Client: What chemical problem does this site on the DUF6883 domain-containing protein from Sphingosinicellaceae pose?

Consultant: A binder must cover hydrophobic strand surface and a neighbouring glycine-containing loop, while accommodating lysine and arginine side chains that are costly to strip of water. The structures and outcomes here all come from computation, not from an assay.

Client: The target is: MVPDAKVRDYLLNPDNLQNGGKAGLFASFGFAAAEWSVLAAALSRHVIDNEVVAETISAHGTKYVVRCNLMSPDGRNPCMTSVWIVDVGGSIYRLVTAF

The starting minibinder is: SLSLKERILKLLRELRERVLRAVASGDEKAKREVRKTALEIVDMVKELAAQQGVNIDDDGDDLKFLVRVLPVEDVIDVIDFMLYMVEQHFQ

Here is the predicted structure of the unmutated complex.
């Protein structure tokens, strides 16, 4: 599950200084803020289609690190890292971050 | 004298080369040292952001998590993201 606010208000928001420039990074591969759902769909595919390269269990849940190719509008399909959490007692991957 | 931004960029560029050498040699001590240095640099980036009124504690924690759990050959991507962030986003 990729929360709308995570994509629209954090990952693709150029005015959100806390995202470390991620909006510019995703924009450079063709992800437009006005069409934020395109990035949300690409990230949902990223976790399904790619390898979990690391996981860590914590009291709050399990974090999973997924790499590589994110399908991008410009066709470059860059090697990106996405981080996901499954909350304690849950079964749904929730996006934490990507870059 | 170098600004904090310039010091961080210099350290990140040097660390990037150290990662490449550690991976090529397979030297496990060198791999541990590059991880330790990467963690220290994340703290420096958080300080640079804080000096400019930006709190990146959550992103910093995510970066440290990745430094700890990724294979060393993939830590270079964390270093490259920090280079991008510092060059493009902070003074």
């Amino acid at each position: 599950m990729v929360p709308d606010a995570k994509v629209r208000d954090y990952l693709l928001n150029p005015d959100n200084l806390q995202n470390g420039g991620k909006a510019g990074l995703f924009a450079s591969f063709g992800f437009a803020a006005a069409e934020w759902s395109v990035l949300a769909a690409a990230l949902s595919r990223h976790v399904i289609d790619n390898e979990v390269v690391a996981e860590t269990i914590s009291a709050h849940g399990t974090k999973y690190v997924v790499r590589c190719n994110l399908m991008s509008p410009d066709g470059r399909n860059p090697c990106m890292t996405s981080v996901w959490i499954v909350d304690v007692g849950g079964s749904i991957y929730r996006l934490v971050t990507a870059f | 004298s170098l600004s904090l931004k310039e010091r961080i960029l210099k350290l990140l560029r040097e660390l990037r080369e150290r990662v490449l050498r550690a991976v090529a040699s397979g030297d496990e001590k060198a791999k541990r040292e590059v991880r330790k240095t990467a963690l220290e640099i994340v703290d420096m980036v958080k300080e640079l952001a804080a000096q400019q009124g930006v709190n990146i504690d959550d992103d910093g924690d995510d970066l440290k998590f990745l430094v700890r759990v990724l294979p060393v050959e993939d830590v270079i991507d964390v270093i490259d993201f920090m280079l991008y962030m510092v060059e493009q986003h902070f003074q």

In the first mutant, binder Asp74 has a salt bridge to target Arg67, Tyr84 packs and hydrogen-bonds at target Gly21 and Leu25, and His89 touches that glycine. Do p.Asp74His, p.Tyr84Arg and p.His89Phe make a better predicted binder?

Consultant: Yes, a far better one, which becomes the current lead. His74 hydrogen-bonds to target Arg67, Arg84 keeps the Gly21 backbone bond and Leu25 packing, and Phe89 rests on Gly21. Phenylalanine may suit the exposed backbone there, but no edit can take sole credit.

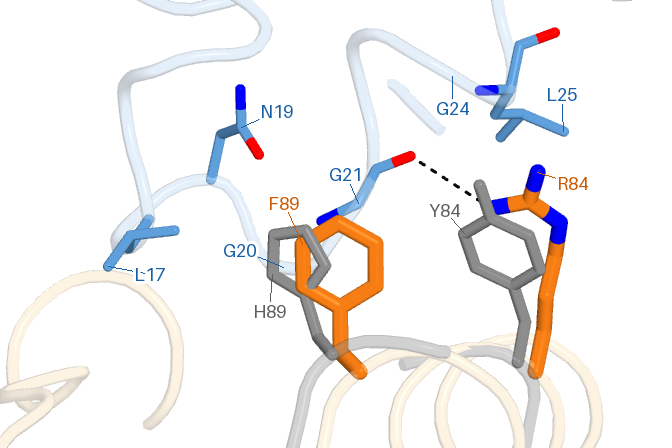
Edits p.Tyr84Arg and p.His89Phe near target Gly21 and Leu25, with old side chains gray, new ones orange and target residues blue. Only one of the repeated predictions is pictured each time, with dashes for its possible hydrogen bonds; the description keeps to bonds found in a majority of the models.

Client: Binder Pro71 grazes target Val53, Asp77 pairs with target Arg67, and Met85 touches target Gly20. How do p.Pro71Gly, p.Asp77Asn and p.Met85Phe affect the modelled bound state?

Consultant: It is greatly destabilised, with no reliable pose. Losing the salt bridge or loosening the loop could be responsible.

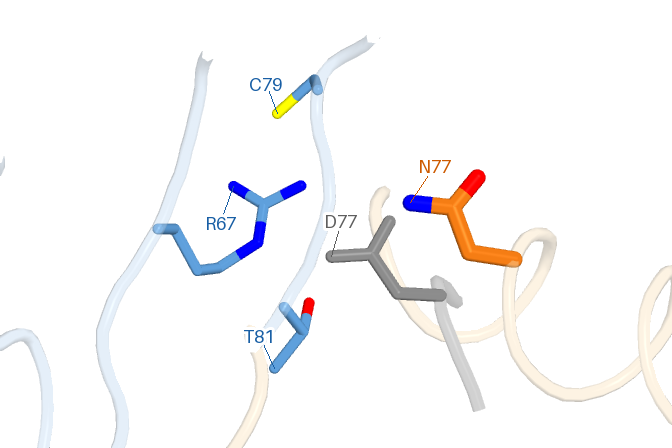
Edit p.Asp77Asn near target Arg67.

Client: Binder Leu63 lies against target Phe99. Is p.Leu63Phe predicted to strengthen or weaken binding?

Consultant: To strengthen it, so this becomes the current lead. Phe63 touches the same ring, and binder Phe81 regains a contact with target Leu25. The larger side chain may fill this hydrophobic patch better.

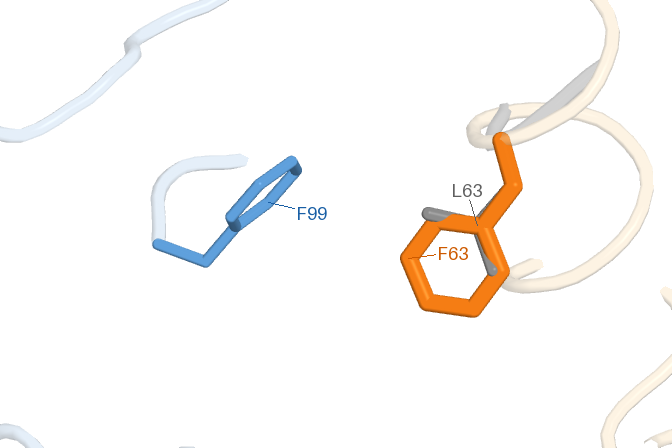
Edit p.Leu63Phe beside target Phe99.

Client: Binder Asp59 bonds to target Tyr10 and Lys22, Leu70 touches target Val65, and Val78 brushes target Phe99. What do p.Asp59Asn, p.Leu70Glu and p.Val78Glu do to predicted affinity?

Consultant: They lower it sharply, leaving no dependable complex. A salt-bridging charge disappears while two new charges arrive near hydrophobic surface, and either could hurt.

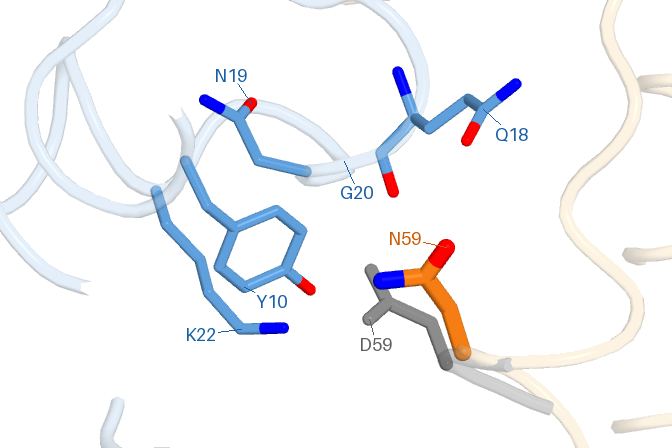
Edit p.Asp59Asn near target Tyr10 and Lys22.

Client: Does p.Leu70Met alone, at that contact with target Val65, make a better predicted binder?

Consultant: No, it's about the same, and leucine stays. Methionine keeps the contact and binder Pro71 settles against target Val53. Either hydrophobic side chain seems adequate.

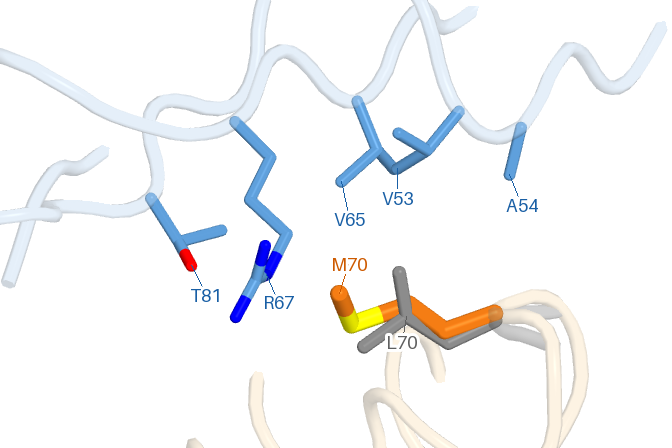
Edit p.Leu70Met near target Val53 and Val65.

Client: Binder Asp27, in a loop, has no lasting target contact. How would you characterise the predicted impact of p.Asp27Ser on the bound state?

Consultant: It is essentially unaltered, and the edit is dropped. Serine makes no steady contact either, which probably explains it.

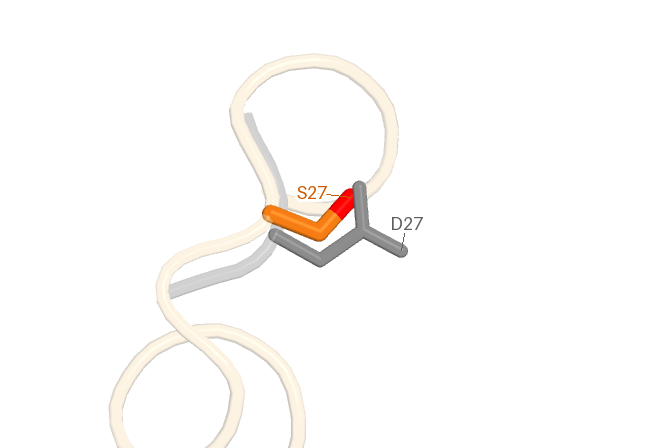
Edit p.Asp27Ser, with no target residue close enough to draw.

Client: Binder Phe65 rests on target Lys63 and Val65. Is p.Phe65Arg predicted to strengthen or weaken binding?

Consultant: To weaken it greatly, with no trustworthy pose remaining. Arginine presumably fits badly because it removes a hydrophobic ring and brings positive charge beside a lysine.

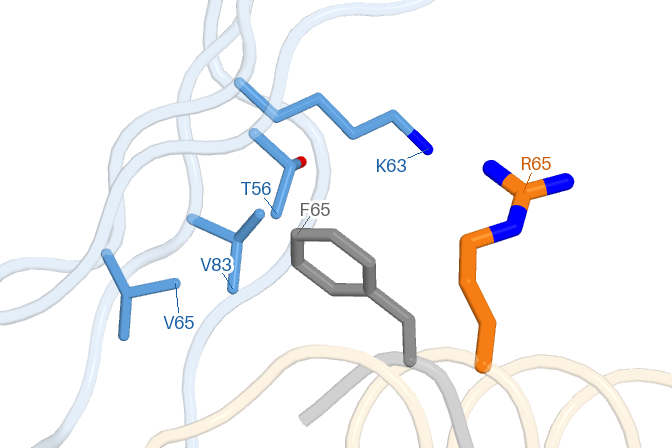
Edit p.Phe65Arg near target Lys63 and Val65.

Client: Binder Ile56 skims target Gln18, Asp59 bonds to target Tyr10 and Lys22, and Phe81 packs against target Lys22, Leu25 and Phe99. What do p.Ile56Lys, p.Asp59Glu and p.Phe81Asn do to expected affinity?

Consultant: They reduce it steeply, and the pose becomes uncertain. I suspect the small, polar asparagine cannot fill the ring's place, though the other edits may contribute.

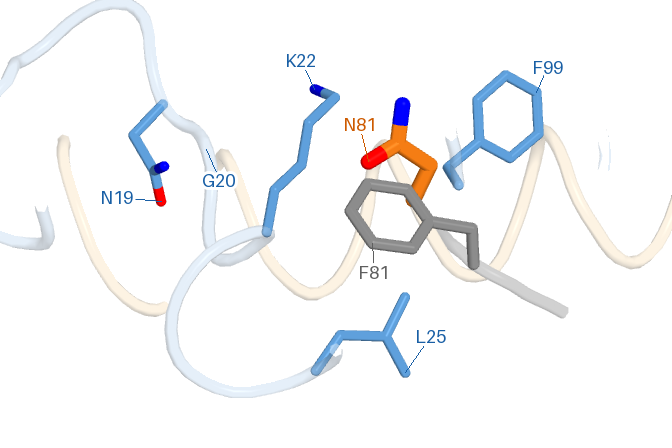
Edit p.Phe81Asn near target Lys22, Leu25 and Phe99.

Client: Binder Ala24 has no steady contact, Asp62 touches target Thr97, and Asp59 has those same bonds. Do p.Ala24Glu, p.Asp59Glu and p.Asp62Asn make a better predicted binder?

Consultant: Yes, and all three enter the current lead. Glu59 keeps both bonds, packs on target Tyr10 and adds a hydrogen bond to target Thr97. Asn62 still touches Thr97, Glu24 makes no steady contact, and binder Ile56 now packs against target Gln18. Glutamate's reach may help, but its share is not isolated.

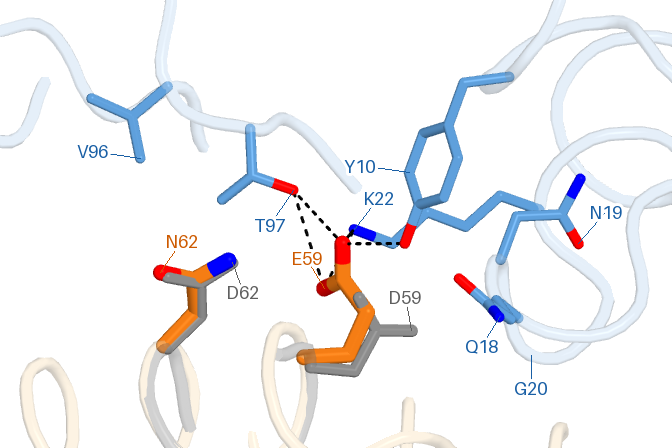
Edits p.Asp59Glu and p.Asp62Asn near target Tyr10, Lys22 and Thr97.

Client: Binder Phe65 now covers target Lys63, Val65 and Val83. How does p.Phe65Trp affect the computed bound state?

Consultant: It is about as stable, so phenylalanine stays. Tryptophan keeps those contacts and reaches target Thr56, while binder Phe63 renews its contact with target Phe99. Given the arginine result, a hydrophobic ring seems to matter more than extra size.

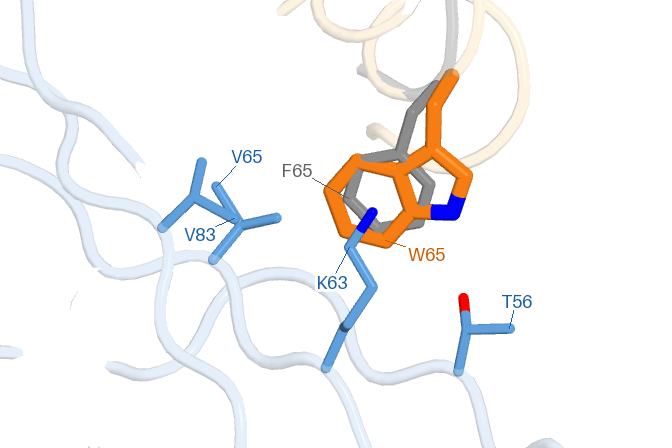
Edit p.Phe65Trp near target Thr56, Lys63, Val65 and Val83.

Client: Binder Asn62 touches target Thr97, Phe81 target Lys22, Leu25 and Phe99, and Phe89 now target Leu17, Gly20 and Gly21. Are p.Asn62Leu, p.Phe81Val and p.Phe89Ala predicted to strengthen or weaken binding?

Consultant: To weaken it severely, and no convincing complex forms. Shrinking two rings probably leaves gaps, even with hydrophobic replacements.

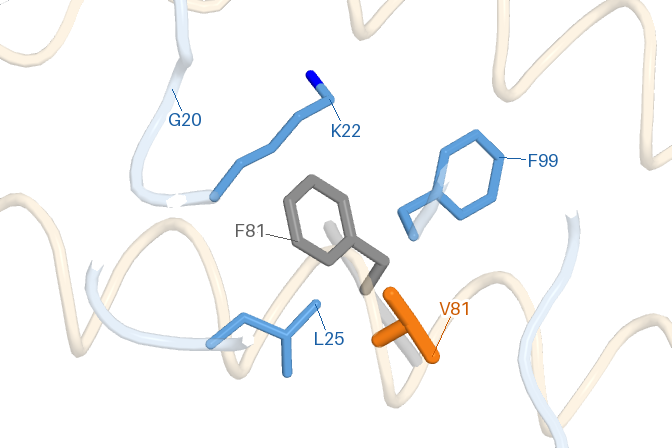
Edit p.Phe81Val near target Lys22, Leu25 and Phe99.

Client: Binder Phe65 and Leu66 share target Val65 and Val83, while Leu66 and Phe81 share target Phe99. What do p.Phe65Asn, p.Leu66Phe and p.Phe81Glu do to predicted affinity?

Consultant: It falls a long way, with no settled pose. Two rings give way to polar groups, which likely undermines the packing. The effect of Phe66 itself can't be separated.

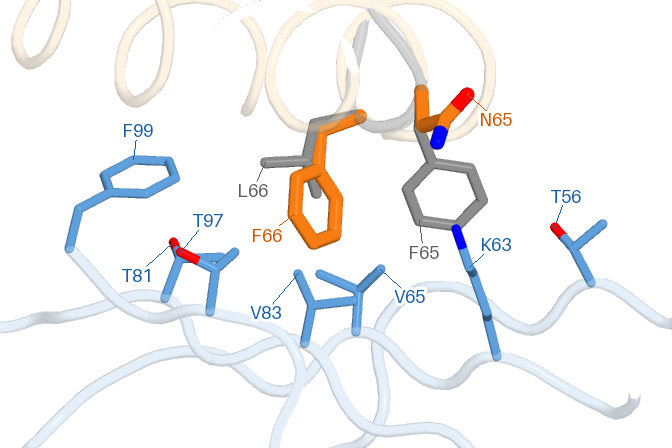
Edits p.Leu66Phe and p.Phe65Asn near target Val65, Val83 and Phe99.

Client: Binder Glu59 links target Tyr10, Lys22 and Thr97. Does p.Glu59Thr make a better predicted binder?

Consultant: No, a worse one. Threonine hydrogen-bonds to target Tyr10 and the Gln18 backbone, but loses the Lys22 salt bridge and the Thr97 bond. Binder Phe89 also loses target Leu17 and Gly20. The new bond apparently cannot replace the charge pair.

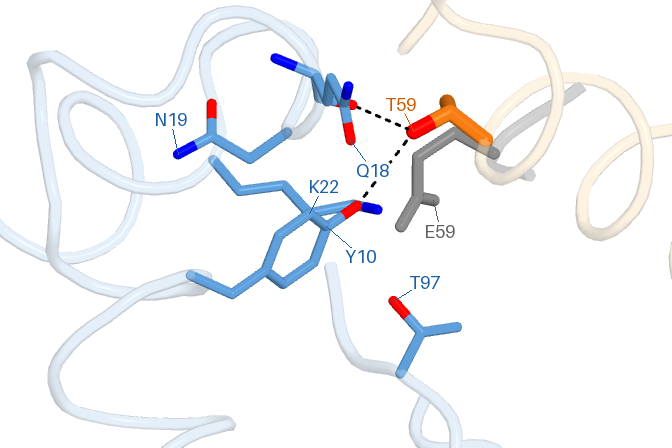
Edit p.Glu59Thr near target Tyr10, Gln18, Lys22 and Thr97.

Client: Binder Leu66 sits on target Val65, Val83 and Phe99. What is the predicted impact of p.Leu66Ile on the bound state?

Consultant: It is destabilised. Isoleucine loses target Val65, although binder Phe63 and Val78 gain contact with target Phe99. The two residues are isomers, so branching closer to the backbone probably spoils the fit.

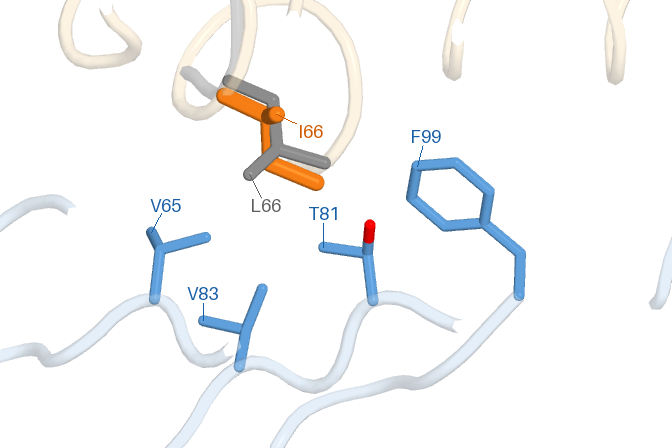
Edit p.Leu66Ile near target Val65, Val83 and Phe99.

Client: Binder Glu59 bonds to target Tyr10, Lys22 and Thr97, Asn62 touches that threonine, and Phe89 covers target Leu17, Gly20 and Gly21. Are the reversions p.Glu59Asp, p.Asn62Asp and p.Phe89His predicted to strengthen or weaken binding?

Consultant: Neither; predicted binding stays about the same, and the current lead stands. Asp59 keeps target Tyr10 and Lys22, Asp62 keeps Thr97, and His89 touches only Gly21. Binder Ile56 loses target Gln18. The lost contacts seem dispensable, which cautions against crediting these positions for the earlier gains.

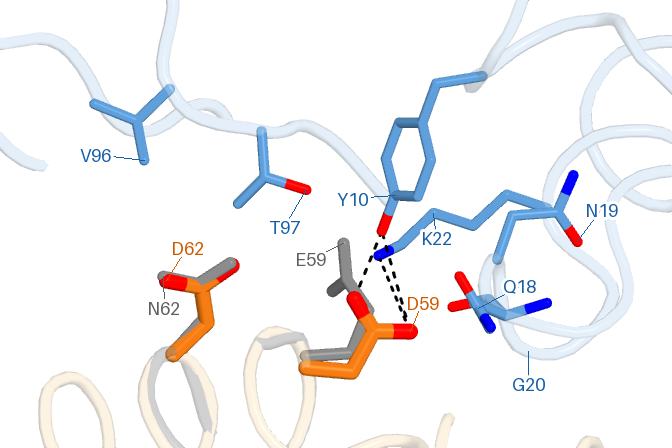
Edits p.Glu59Asp and p.Asn62Asp near target Tyr10, Lys22 and Thr97.

Client: Binder Glu59 pairs with target Lys22, while His74 and Asp77 engage target Arg67. What do p.Glu59His, p.His74Glu and p.Asp77Ile do to modelled affinity?

Consultant: They lower it greatly, and no clear pose emerges. Both salt-bridging acids are removed, and the new glutamate apparently cannot compensate.

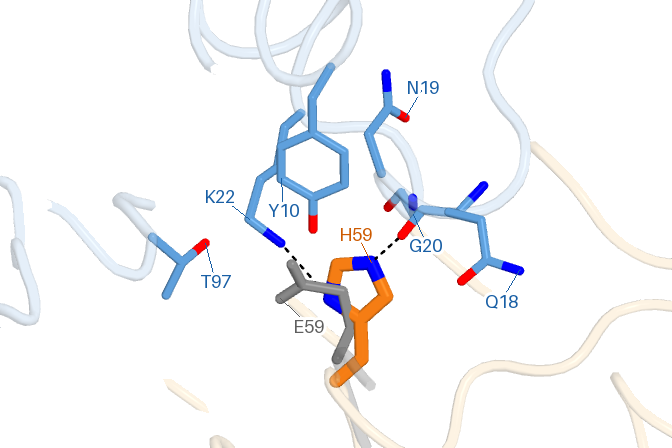
Edit p.Glu59His near target Tyr10 and Lys22.

Client: Binder Ile56 packs against target Gln18. Does p.Ile56Lys by itself make a better predicted binder?

Consultant: No, a worse one. Lysine hydrogen-bonds to the backbone of target Leu17 and Gln18, but binder Glu59 loses target Tyr10 and Thr97. The new bonds may come at the cost of disturbing that neighbour.

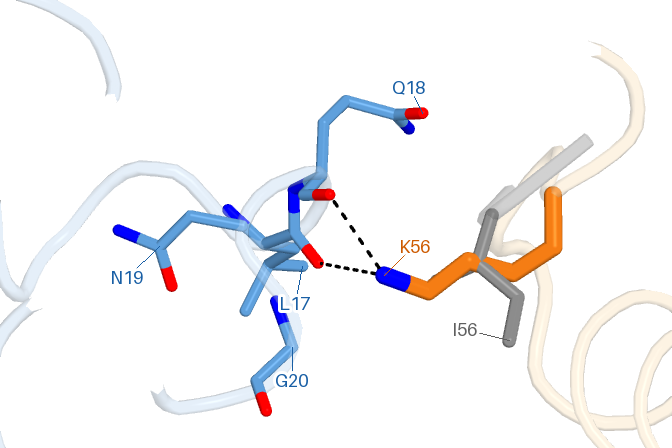
Edit p.Ile56Lys near target Leu17 and Gln18.

Client: Binder Asn62 touches target Thr97, His74 bonds to target Arg67, and Met85 rests on target Gly20. How do p.Asn62Phe, p.His74Trp and p.Met85Tyr affect the predicted bound state?

Consultant: It is heavily destabilised, with no credible pose. Three bulkier side chains may crowd the interface, though the contacts don't show which is at fault.

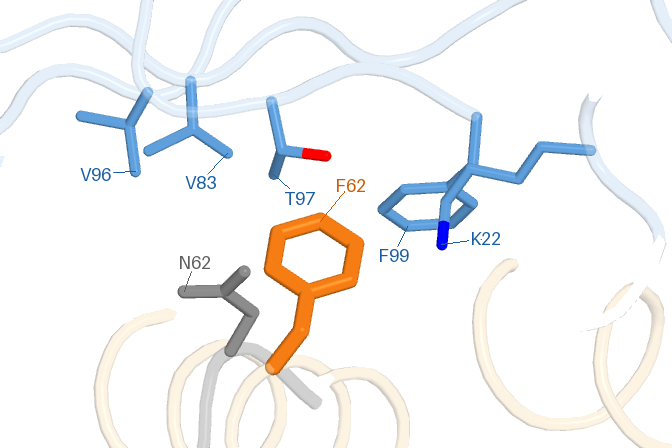
Edit p.Asn62Phe near target Val96 and Thr97.

Client: Binder Ile56 touches target Gln18, Phe81 target Lys22, Leu25 and Phe99, and Arg84 that same leucine. Are p.Ile56Ser, p.Phe81Gly and p.Arg84Leu predicted to strengthen or weaken binding?

Consultant: To weaken it drastically, leaving the pose unresolved. Glycine removes the ring and may also loosen the helix, though the other edits could share the blame.

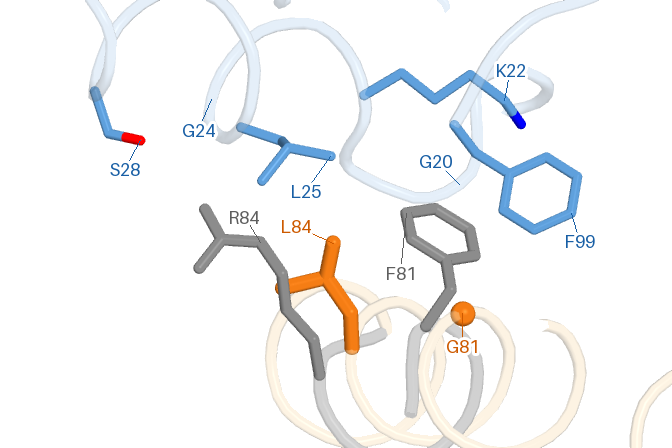
Edits p.Phe81Gly and p.Arg84Leu near target Lys22, Leu25 and Phe99.

Client: Which design comes out best?

Consultant: The current lead, carrying p.Ala24Glu, p.Asp59Glu, p.Asp62Asn, p.Leu63Phe, p.Asp74His, p.Tyr84Arg and p.His89Phe. It is predicted to bind far better than the start, with a confidently modelled interface.

Its sequence is: SLSLKERILKLLRELRERVLRAVESGDEKAKREVRKTALEIVDMVKELAAQQGVNIDDEGDNFKFLVRVLPVEHVIDVIDFMLRMVEQFFQ

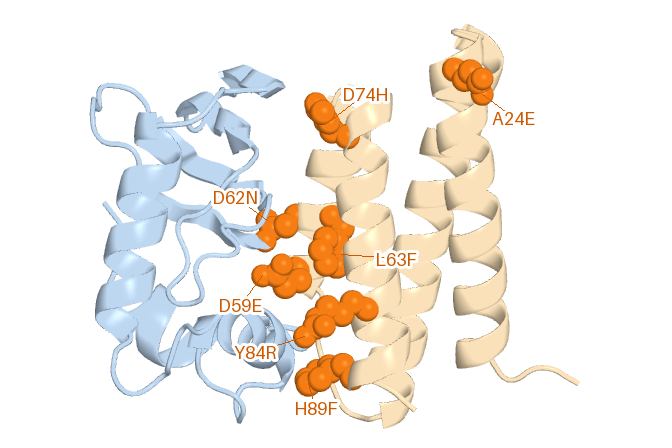
The final complex, with the target pale blue, the binder pale orange and side chains that differ from the start as orange spheres.

Client: What does this target want from a binder?

Consultant: The predictions favour well-fitted hydrophobic packing over target Val65, Val83 and Phe99. On the binder, that means phenylalanine or tryptophan at 65, leucine rather than isoleucine at 66, and leucine or methionine at 70. Phenylalanine is preferred at 63, although its contact comes and goes. Binder Phe81 looks worth keeping against target Lys22, Leu25 and Phe99: every mutant replacing it fares far worse, though always with other edits.

They also favour an acid at binder position 59 for target Tyr10 and Lys22 and, less certainly, Asp77 for target Arg67. Binder His74, Arg84 and Phe89 help as a set, although histidine at 89 seems tolerable. They argue against arginine at binder position 65, lysine at 56 and threonine at 59 and, from combined edits only, against acids on the hydrophobic patch or several bulky additions at once.